# Swapping residues in a small binder for a hemin receptor

The target is a hemin receptor from Hyphomicrobiales, possibly only one domain of it. The starting design is a 63-residue minibinder, a compact fold with one main helix and several strands. How it sits on the target is an open question: the modelled pose is too uncertain to say which residues touch what. Nothing here was made or tested in a lab; the structures and the binding effects are all computed.

Target sequence: MRDPAIGPHNGKELELMLQGVKPLALFSAEDNMTPEAVGDVDFEPYVQSGRVLKFSQRLDGDRFETRIYCLPTEEWRAKLMLFIRQHIHDPSFRSVFSADDLHRLDGTLLGYSKDDIEAFIARIRSRRSAP

Starting design: MKKYSIFYLNFGDDLDVIERKLEKRGFELKFEDDKNLIYTFKSKDGDKIIVDYDELTIRVYEA

Each step below starts from the best design so far, and its swaps are kept only if the result ranks better.

## R20Q and E55L

R20 sits on the binder's helix and E55 in a loop near its far end. R20Q removes a positive charge, and E55L trades a negative charge for a greasy side chain. With the starting pose uncertain, neither old residue had contacts worth trusting. The pair ranked about level with the start, so the start stayed the best design so far. The new pose was no clearer, and the contacts offer no explanation.

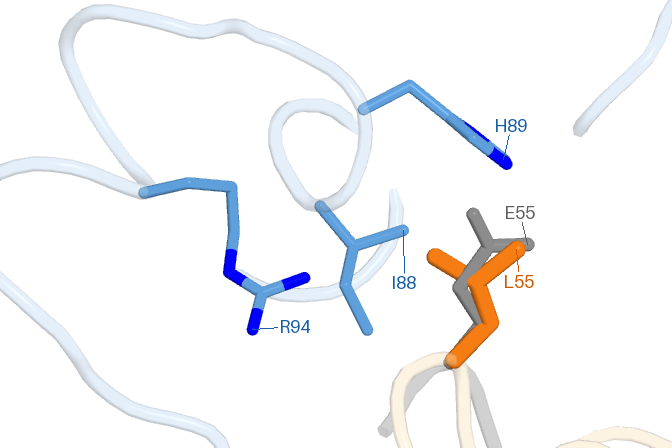
Close-up of E55L near target residues I88, H89 and R94, with the old side chain gray, the new one orange and the target's residues blue; the old binder is laid onto the new pose. In every panel, a dashed line is a polar contact in that particular model; only those that persist from model to model count as bonds in the text.

## Y4V and I6R

Both positions are on the binder's first strand. Y4V shrinks an aromatic residue to a small greasy one, while I6R replaces a greasy residue with a long, positively charged one. Again, the old contacts were unknown. This version ranked better and became the best design so far. In the new pose, R6 lay against the target's D62, formed a salt bridge with it and hydrogen-bonded to H89. V4 had no lasting contact. Arginine's charge probably suits the acidic D62, though the two swaps were not separated.

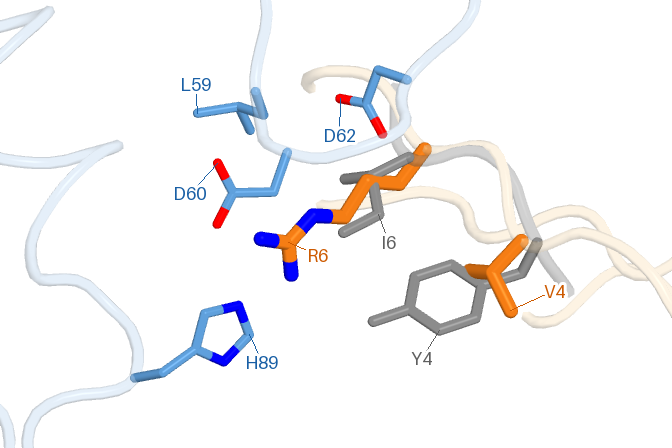
Close-up of I6R and Y4V with target residues L59, D60, D62 and H89, the old binder laid onto the new pose.

## N10L and L37E

N10, in a loop, had no lasting contact with the target. L37, on the third strand, rested against the target's I124. The swaps put a greasy residue at 10 and a negative charge at 37. Together they ranked worse and were dropped, and the pose became uncertain. A likely factor is that glutamate's charge is a poor match for greasy I124, but N10L may have contributed.

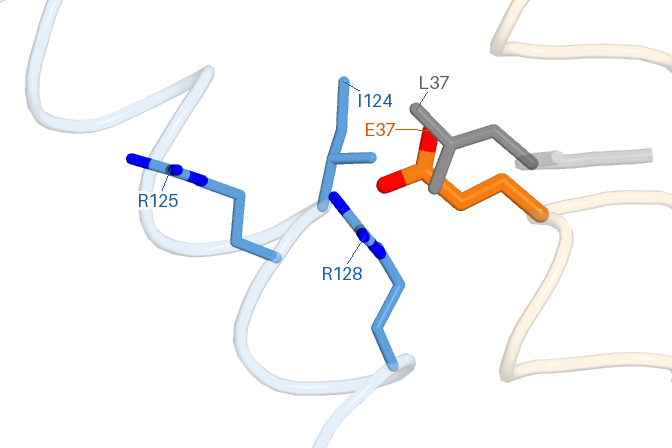
Close-up of L37E with target residues I124, R125 and R128.

## Y53N and E55Y

These neighbors share a loop. Y53 lay against the target's I124, and its backbone hydrogen-bonded to H103. E55 touched H89 and hydrogen-bonded to it. Y53N removes an aromatic ring, and E55Y adds one in place of a charge. Predicted affinity decreased sharply, so neither swap was kept. No reliable contacts remained to compare. Small, polar asparagine probably covers I124 less well than tyrosine did, but the loss can't be assigned to one swap.

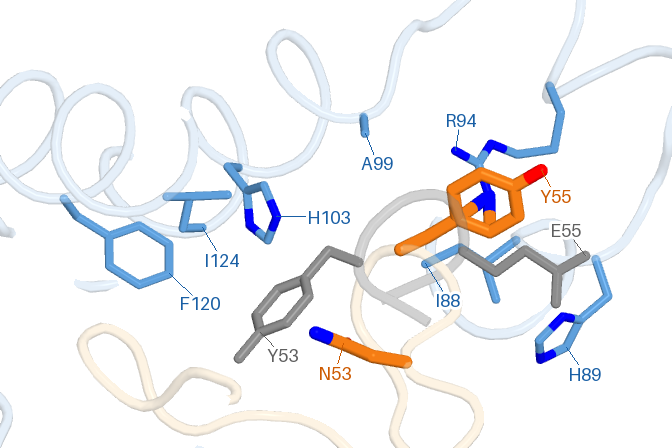
Close-up of E55Y and Y53N with target residues I88, H89, R94, A99, H103, F120 and I124.

## D13S and D54P

D13, in a loop, only grazed the target's I6 and F120. D54 did more: its backbone hydrogen-bonded to R94, and its side chain formed a salt bridge with the same arginine. D13S and D54P each remove a negative charge, and proline is also rigid. The pair was predicted to bind far worse and was rejected, with the pose no longer clear. Proline's stiff ring may have upset the loop that held R94, although D13S came along with it.

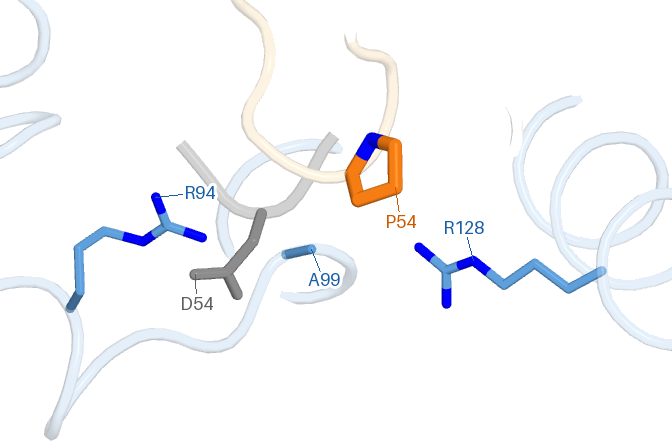
Close-up of D54P with target residues R94, A99 and R128.

## Y8L, F11Y and E32Q

Y8 touched the target's L26, R85 and D106, with a hydrogen bond to D106. F11 nestled among G107, Y112, I117 and F120. E32, on the second strand, formed a salt bridge with R127. The swaps remove Y8's ring and hydroxyl, add a hydroxyl to F11 and neutralize E32. This triple ranked far worse, leaving the best design so far unchanged. The pose was lost, so the damage can't be divided among the three; losing E32's charge opposite R127 is one plausible part.

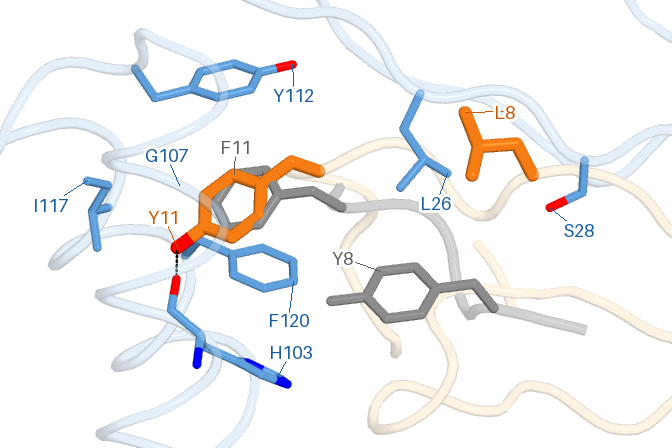
Close-up of F11Y and Y8L with target residues L26, S28, H103, G107, Y112, I117 and F120.

## V17Q and D54S

V17, on the helix, rested against the target's I6. D54 still had its backbone hydrogen bond and salt bridge to R94. V17Q brings in a polar side chain, and D54S a short, uncharged one. Predicted binding was essentially unchanged, and the swaps were not carried forward. Q17 now touched R2, and S54 lost the salt bridge but kept the backbone bond to R94. That surviving bond may have softened the loss of charge.

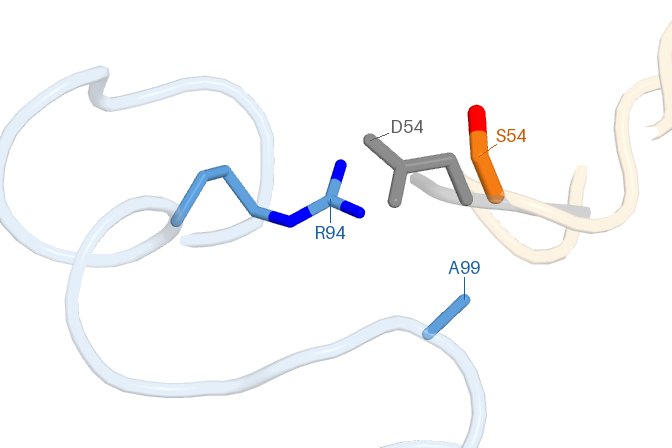
Close-up of D54S with target residues R94 and A99.

## F11K and K21F

F11 was in its greasy pocket of G107, Y112, I117 and F120. K21, on the helix, lay against the target's D3 and I6. The two swaps put a charge at 11 and an aromatic ring at 21. The result ranked far worse and was discarded, again without a trustworthy pose. A charged lysine probably fits poorly among those largely greasy neighbors, but K21F could share the blame.

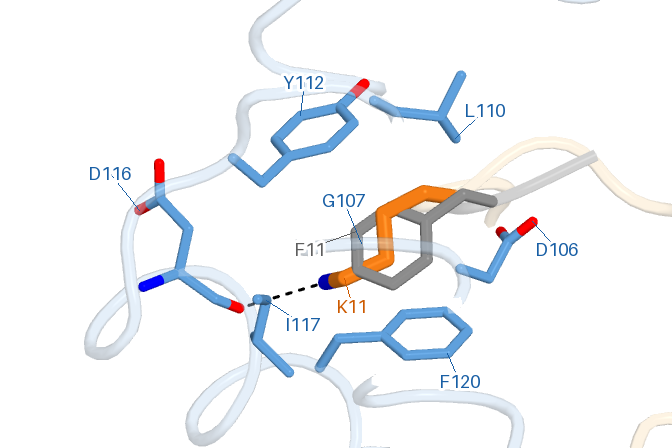
Close-up of F11K with target residues D106, G107, L110, Y112, D116, I117 and F120.

## S5G

S5, on the first strand, touched the target's R63. This lone swap strips the side chain down to a hydrogen. The change was predicted to improve binding, and G5 was kept. G5 itself only brushed D60 and F64, but its neighbors gained: K3 and R6 formed salt bridges with D60, and V4 settled against R63. Glycine's small size may have left those residues more room.

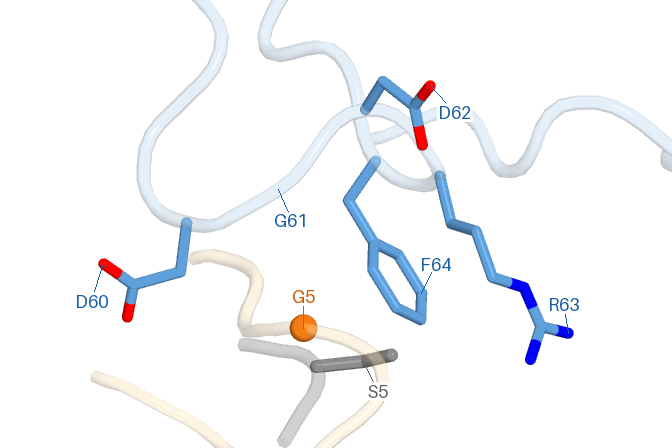
Close-up of S5G with target residues D60, G61, D62, R63 and F64.

## F7R

F7, also on the first strand, lay against the target's S28 and F64. The swap replaces its ring with a long, positively charged chain. It ranked about the same, so F7 remained. R7 still covered F64 but not S28. Elsewhere, Y8 gained a hydrogen bond to the backbone of R85, while K3 lost its salt bridge with D60. Those opposing changes may roughly cancel.

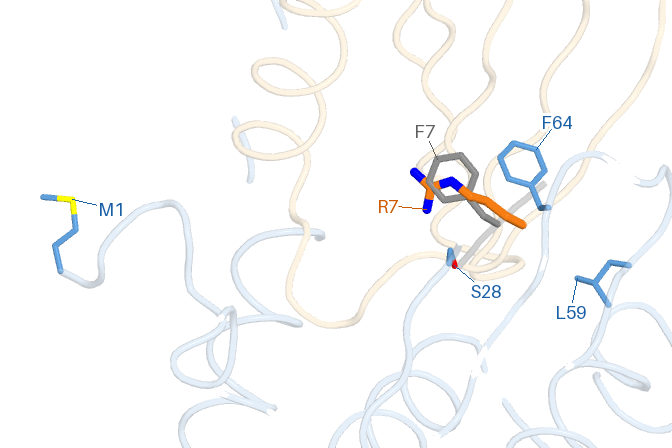
Close-up of F7R with target residues M1, S28, L59 and F64.

## K21Y

K21 on the helix now only skimmed the target's D3. Here it alone became tyrosine, giving up its positive charge for a bulky ring. This single swap was predicted to impair binding severely, and K21 stayed. The pose could no longer be trusted. Such a weak contact doesn't account for so large a drop.

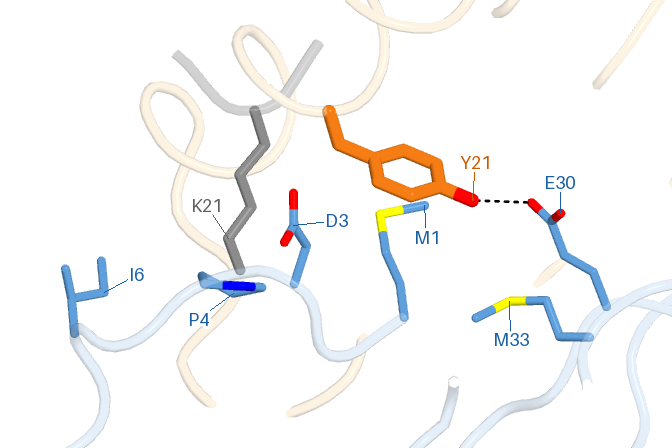
Close-up of K21Y with target residues M1, D3, P4, I6, E30 and M33.

## V4F and V60F

V4 on the first strand touched the target's R63, and V60 on the last strand touched F64. Both swaps enlarge a small greasy residue into an aromatic one. Together they ranked worse and were not kept. The pose shifted: F4 only grazed G61, and F60 moved to R63. Y8 gained D106 but lost L59 and T66, and K3 lost its salt bridge with D60. The extra bulk may have pushed this edge out of place.

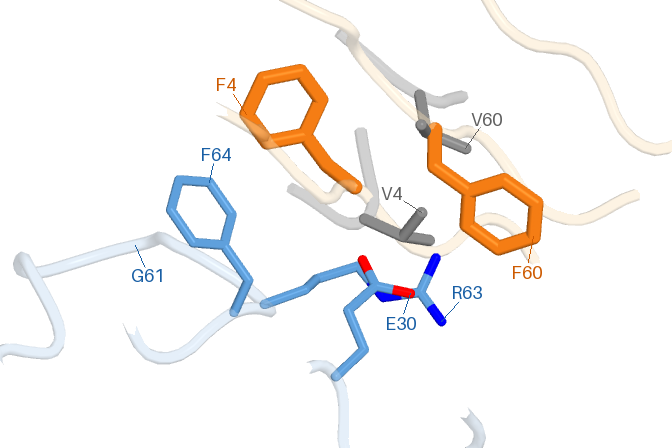
Close-up of V4F and V60F with target residues E30, G61, R63 and F64.

## F7R and Y8M

F7R returned, this time with a partner. F7 touched the target's S28 and F64. Y8 reached L26, L59, T66 and R85, and its backbone hydrogen-bonded to S28. Y8M exchanges the ring for a flexible, greasy chain. The pair ranked better and became the best design so far. The binder shifted: R7 kept S28 and F64, while M8 lay against I84, R85 and I88. R6 gained a backbone bond to D60, N10 a hydrogen bond to S28, and F11 contact with H103. Salt bridges from K3 and R6 to D60 were lost, as was D34's contact with R128. Since F7R alone changed little, the gain probably depends on Y8M, alone or in combination.

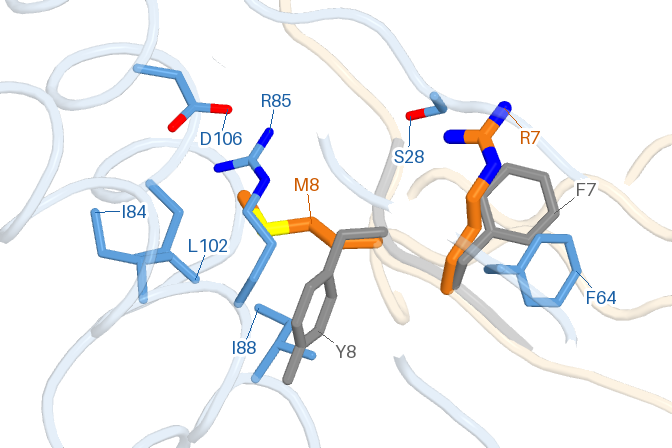
Close-up of Y8M and F7R with target residues S28, F64, I84, R85, I88, L102 and D106, the old binder laid onto the new pose.

## G5S, R6Q and R7K

G5 brushed the target's D60, R63 and F64. R6 touched H89 and hydrogen-bonded to it, with a backbone bond to D60. R7 covered S28 and F64. The swaps restore serine at 5, remove the charge at 6 and keep a positive charge at 7. Predicted affinity decreased, and all three were dropped. S5 touched R63, Q6 kept H89 but not the backbone bond to D60, and K7 gained a salt bridge with E30 while losing S28. Y53 and E55 also gained bonds, to H103 and R94. The lost D60 bond may matter, but the contacts don't settle it.

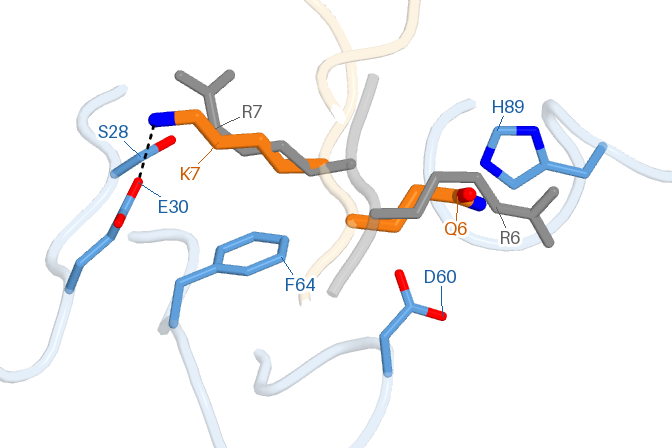
Close-up of R6Q and R7K with target residues S28, E30, D60, F64 and H89.

## T57V

T57, on the last strand, lay against the target's H89. Valine is similar in size but has no hydroxyl. On its own, this swap ranked far worse, so T57 stayed. The pose became unreliable. The missing polar group is the obvious suspect, though T57's listed contact doesn't show what it was doing.

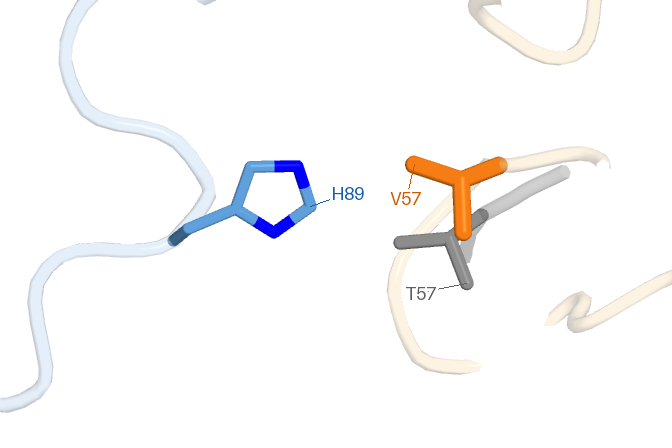
Close-up of T57V with target residue H89.

## R7Q, N10L and R25S

R7 touched the target's S28 and F64, N10 hydrogen-bonded to S28, and R25 on the helix formed a salt bridge with E30. The swaps remove two positive charges and make position 10 greasy. Binding was predicted to be far worse, and none was carried forward. Q7 only grazed S28, L10 moved to L26, and S25 had no lasting contact. R6 lost its hydrogen bond to H89, while Y53 gained a backbone bond to H103. Losing R25's charge opposite E30 probably hurt, but it was one change of three.

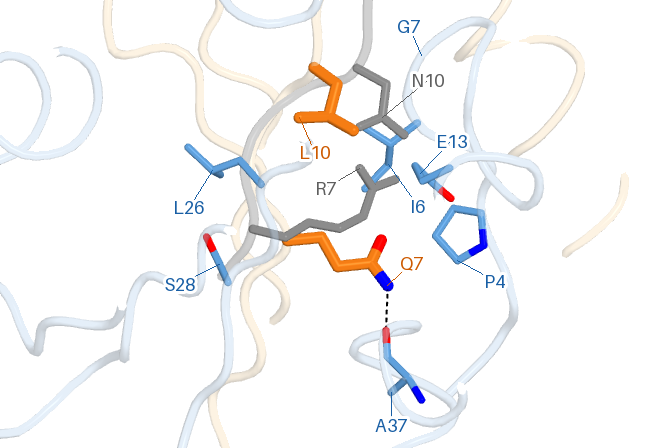
Close-up of R7Q and N10L with target residues P4, I6, G7, E13, L26, S28 and A37, the old binder laid onto the new pose.

## Y53F and D54E

Y53 lay against the target's I124. D54 held R94 through its backbone and R128 through a salt bridge. Y53F only drops a hydroxyl, and D54E keeps the charge on a longer side chain. The pair ranked far better and became the best design so far. F53 still covered I124, and E54 kept both earlier bonds while adding a salt bridge with R125. The longer acid's reach to a second arginine is a likely contributor, but Y53F was not tested apart.

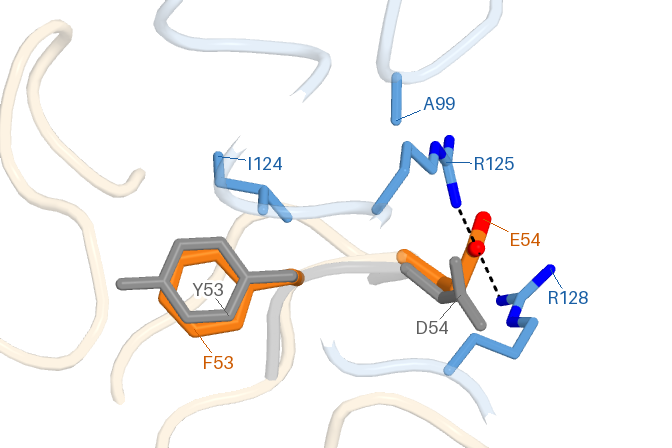
Close-up of D54E and Y53F with target residues A99, I124, R125 and R128.

## R6H and L15D

R6 touched and hydrogen-bonded to the target's H89. L15, at the helix, rested against R127. R6H swaps a long charged chain for a ring, and L15D puts a negative charge beside an arginine. The combination ranked worse and was set aside. Yet H6 kept both contacts with H89, and D15 added a salt bridge with R127. The listed contacts therefore don't explain the loss.

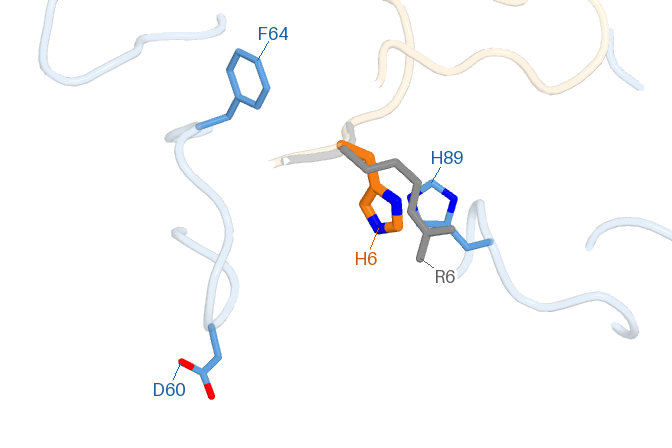
Close-up of R6H with target residues D60, F64 and H89.

## L9P, D34N and T57S

L9 grazed the target's R85 and D106, D34 lay against R127, and T57 touched H89. The swaps make position 9 rigid, remove the charge at 34 and trim 57 while keeping its hydroxyl. Together they were predicted to bind better, and all three were kept. P9 still grazed R85, N34 added a hydrogen bond to R127, and S57 stayed on H89. Y39 gained a hydrogen bond to R127 and L56 a backbone bond to H89, while M8 lost I84. The new polar bonds may help, but no single swap can take the credit.

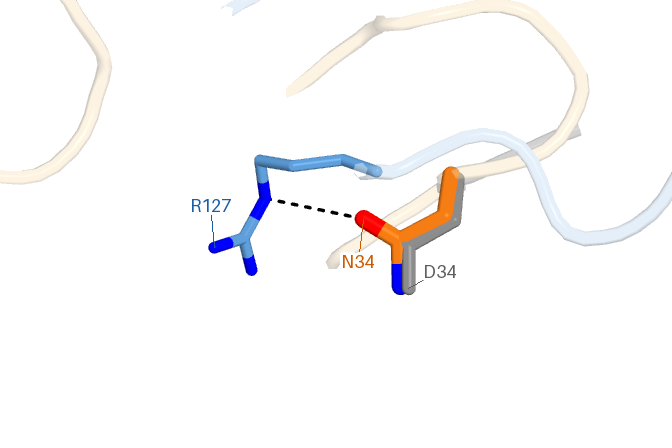
Close-up of D34N with target residue R127.

## The overall best design

The version from this last step is the best overall. It ranks far better than the start, and its modelled pose is now confident.

Final design: MKKVGRRMPNFGDDLDVIERKLEKRGFELKFEDNKNLIYTFKSKDGDKIIVDFEELSIRVYEA

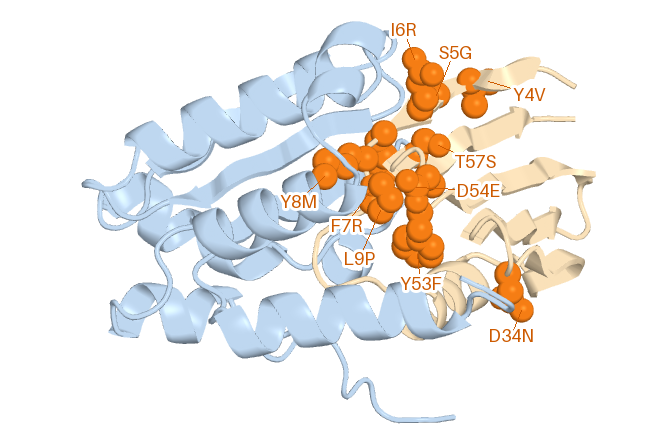
The whole final complex, with the target pale blue, the binder pale orange and the side chains that differ from the start shown as orange spheres.

## What this target wants from a binder

The predictions favor a greasy core with charged residues around it. F11 sits among the target's H103, G107, L110, Y112, I117 and F120, while L56 meets I88, A99, L102 and H103. Keep phenylalanine at 11: tyrosine and lysine both accompanied large losses, though never alone. An aromatic ring at 53 suits I124, and asparagine there came with a large loss.

The target's arginines call for acids or hydrogen-bonding groups. E54 pairs with R125 and R128, E32 with R127, D14 with R123 and E62 with R63. At 54, avoid proline; serine was tolerated in its one trial. N34 and Y39 add hydrogen bonds to R127.

The first strand favors arginine at 6, near H89 and D60, and at 7, over S28 and F64. Glycine suits position 5, and methionine seems to suit 8 beside R7. R25 answers E30. Every replacement of R6 or R7 came in a losing group, so their individual importance remains uncertain.

Finally, keep a small hydroxyl residue at 57, where valine alone was costly, and avoid an aromatic at 21, where tyrosine alone was just as harmful. Leucine at 10 twice accompanied losses, so asparagine is the safer choice.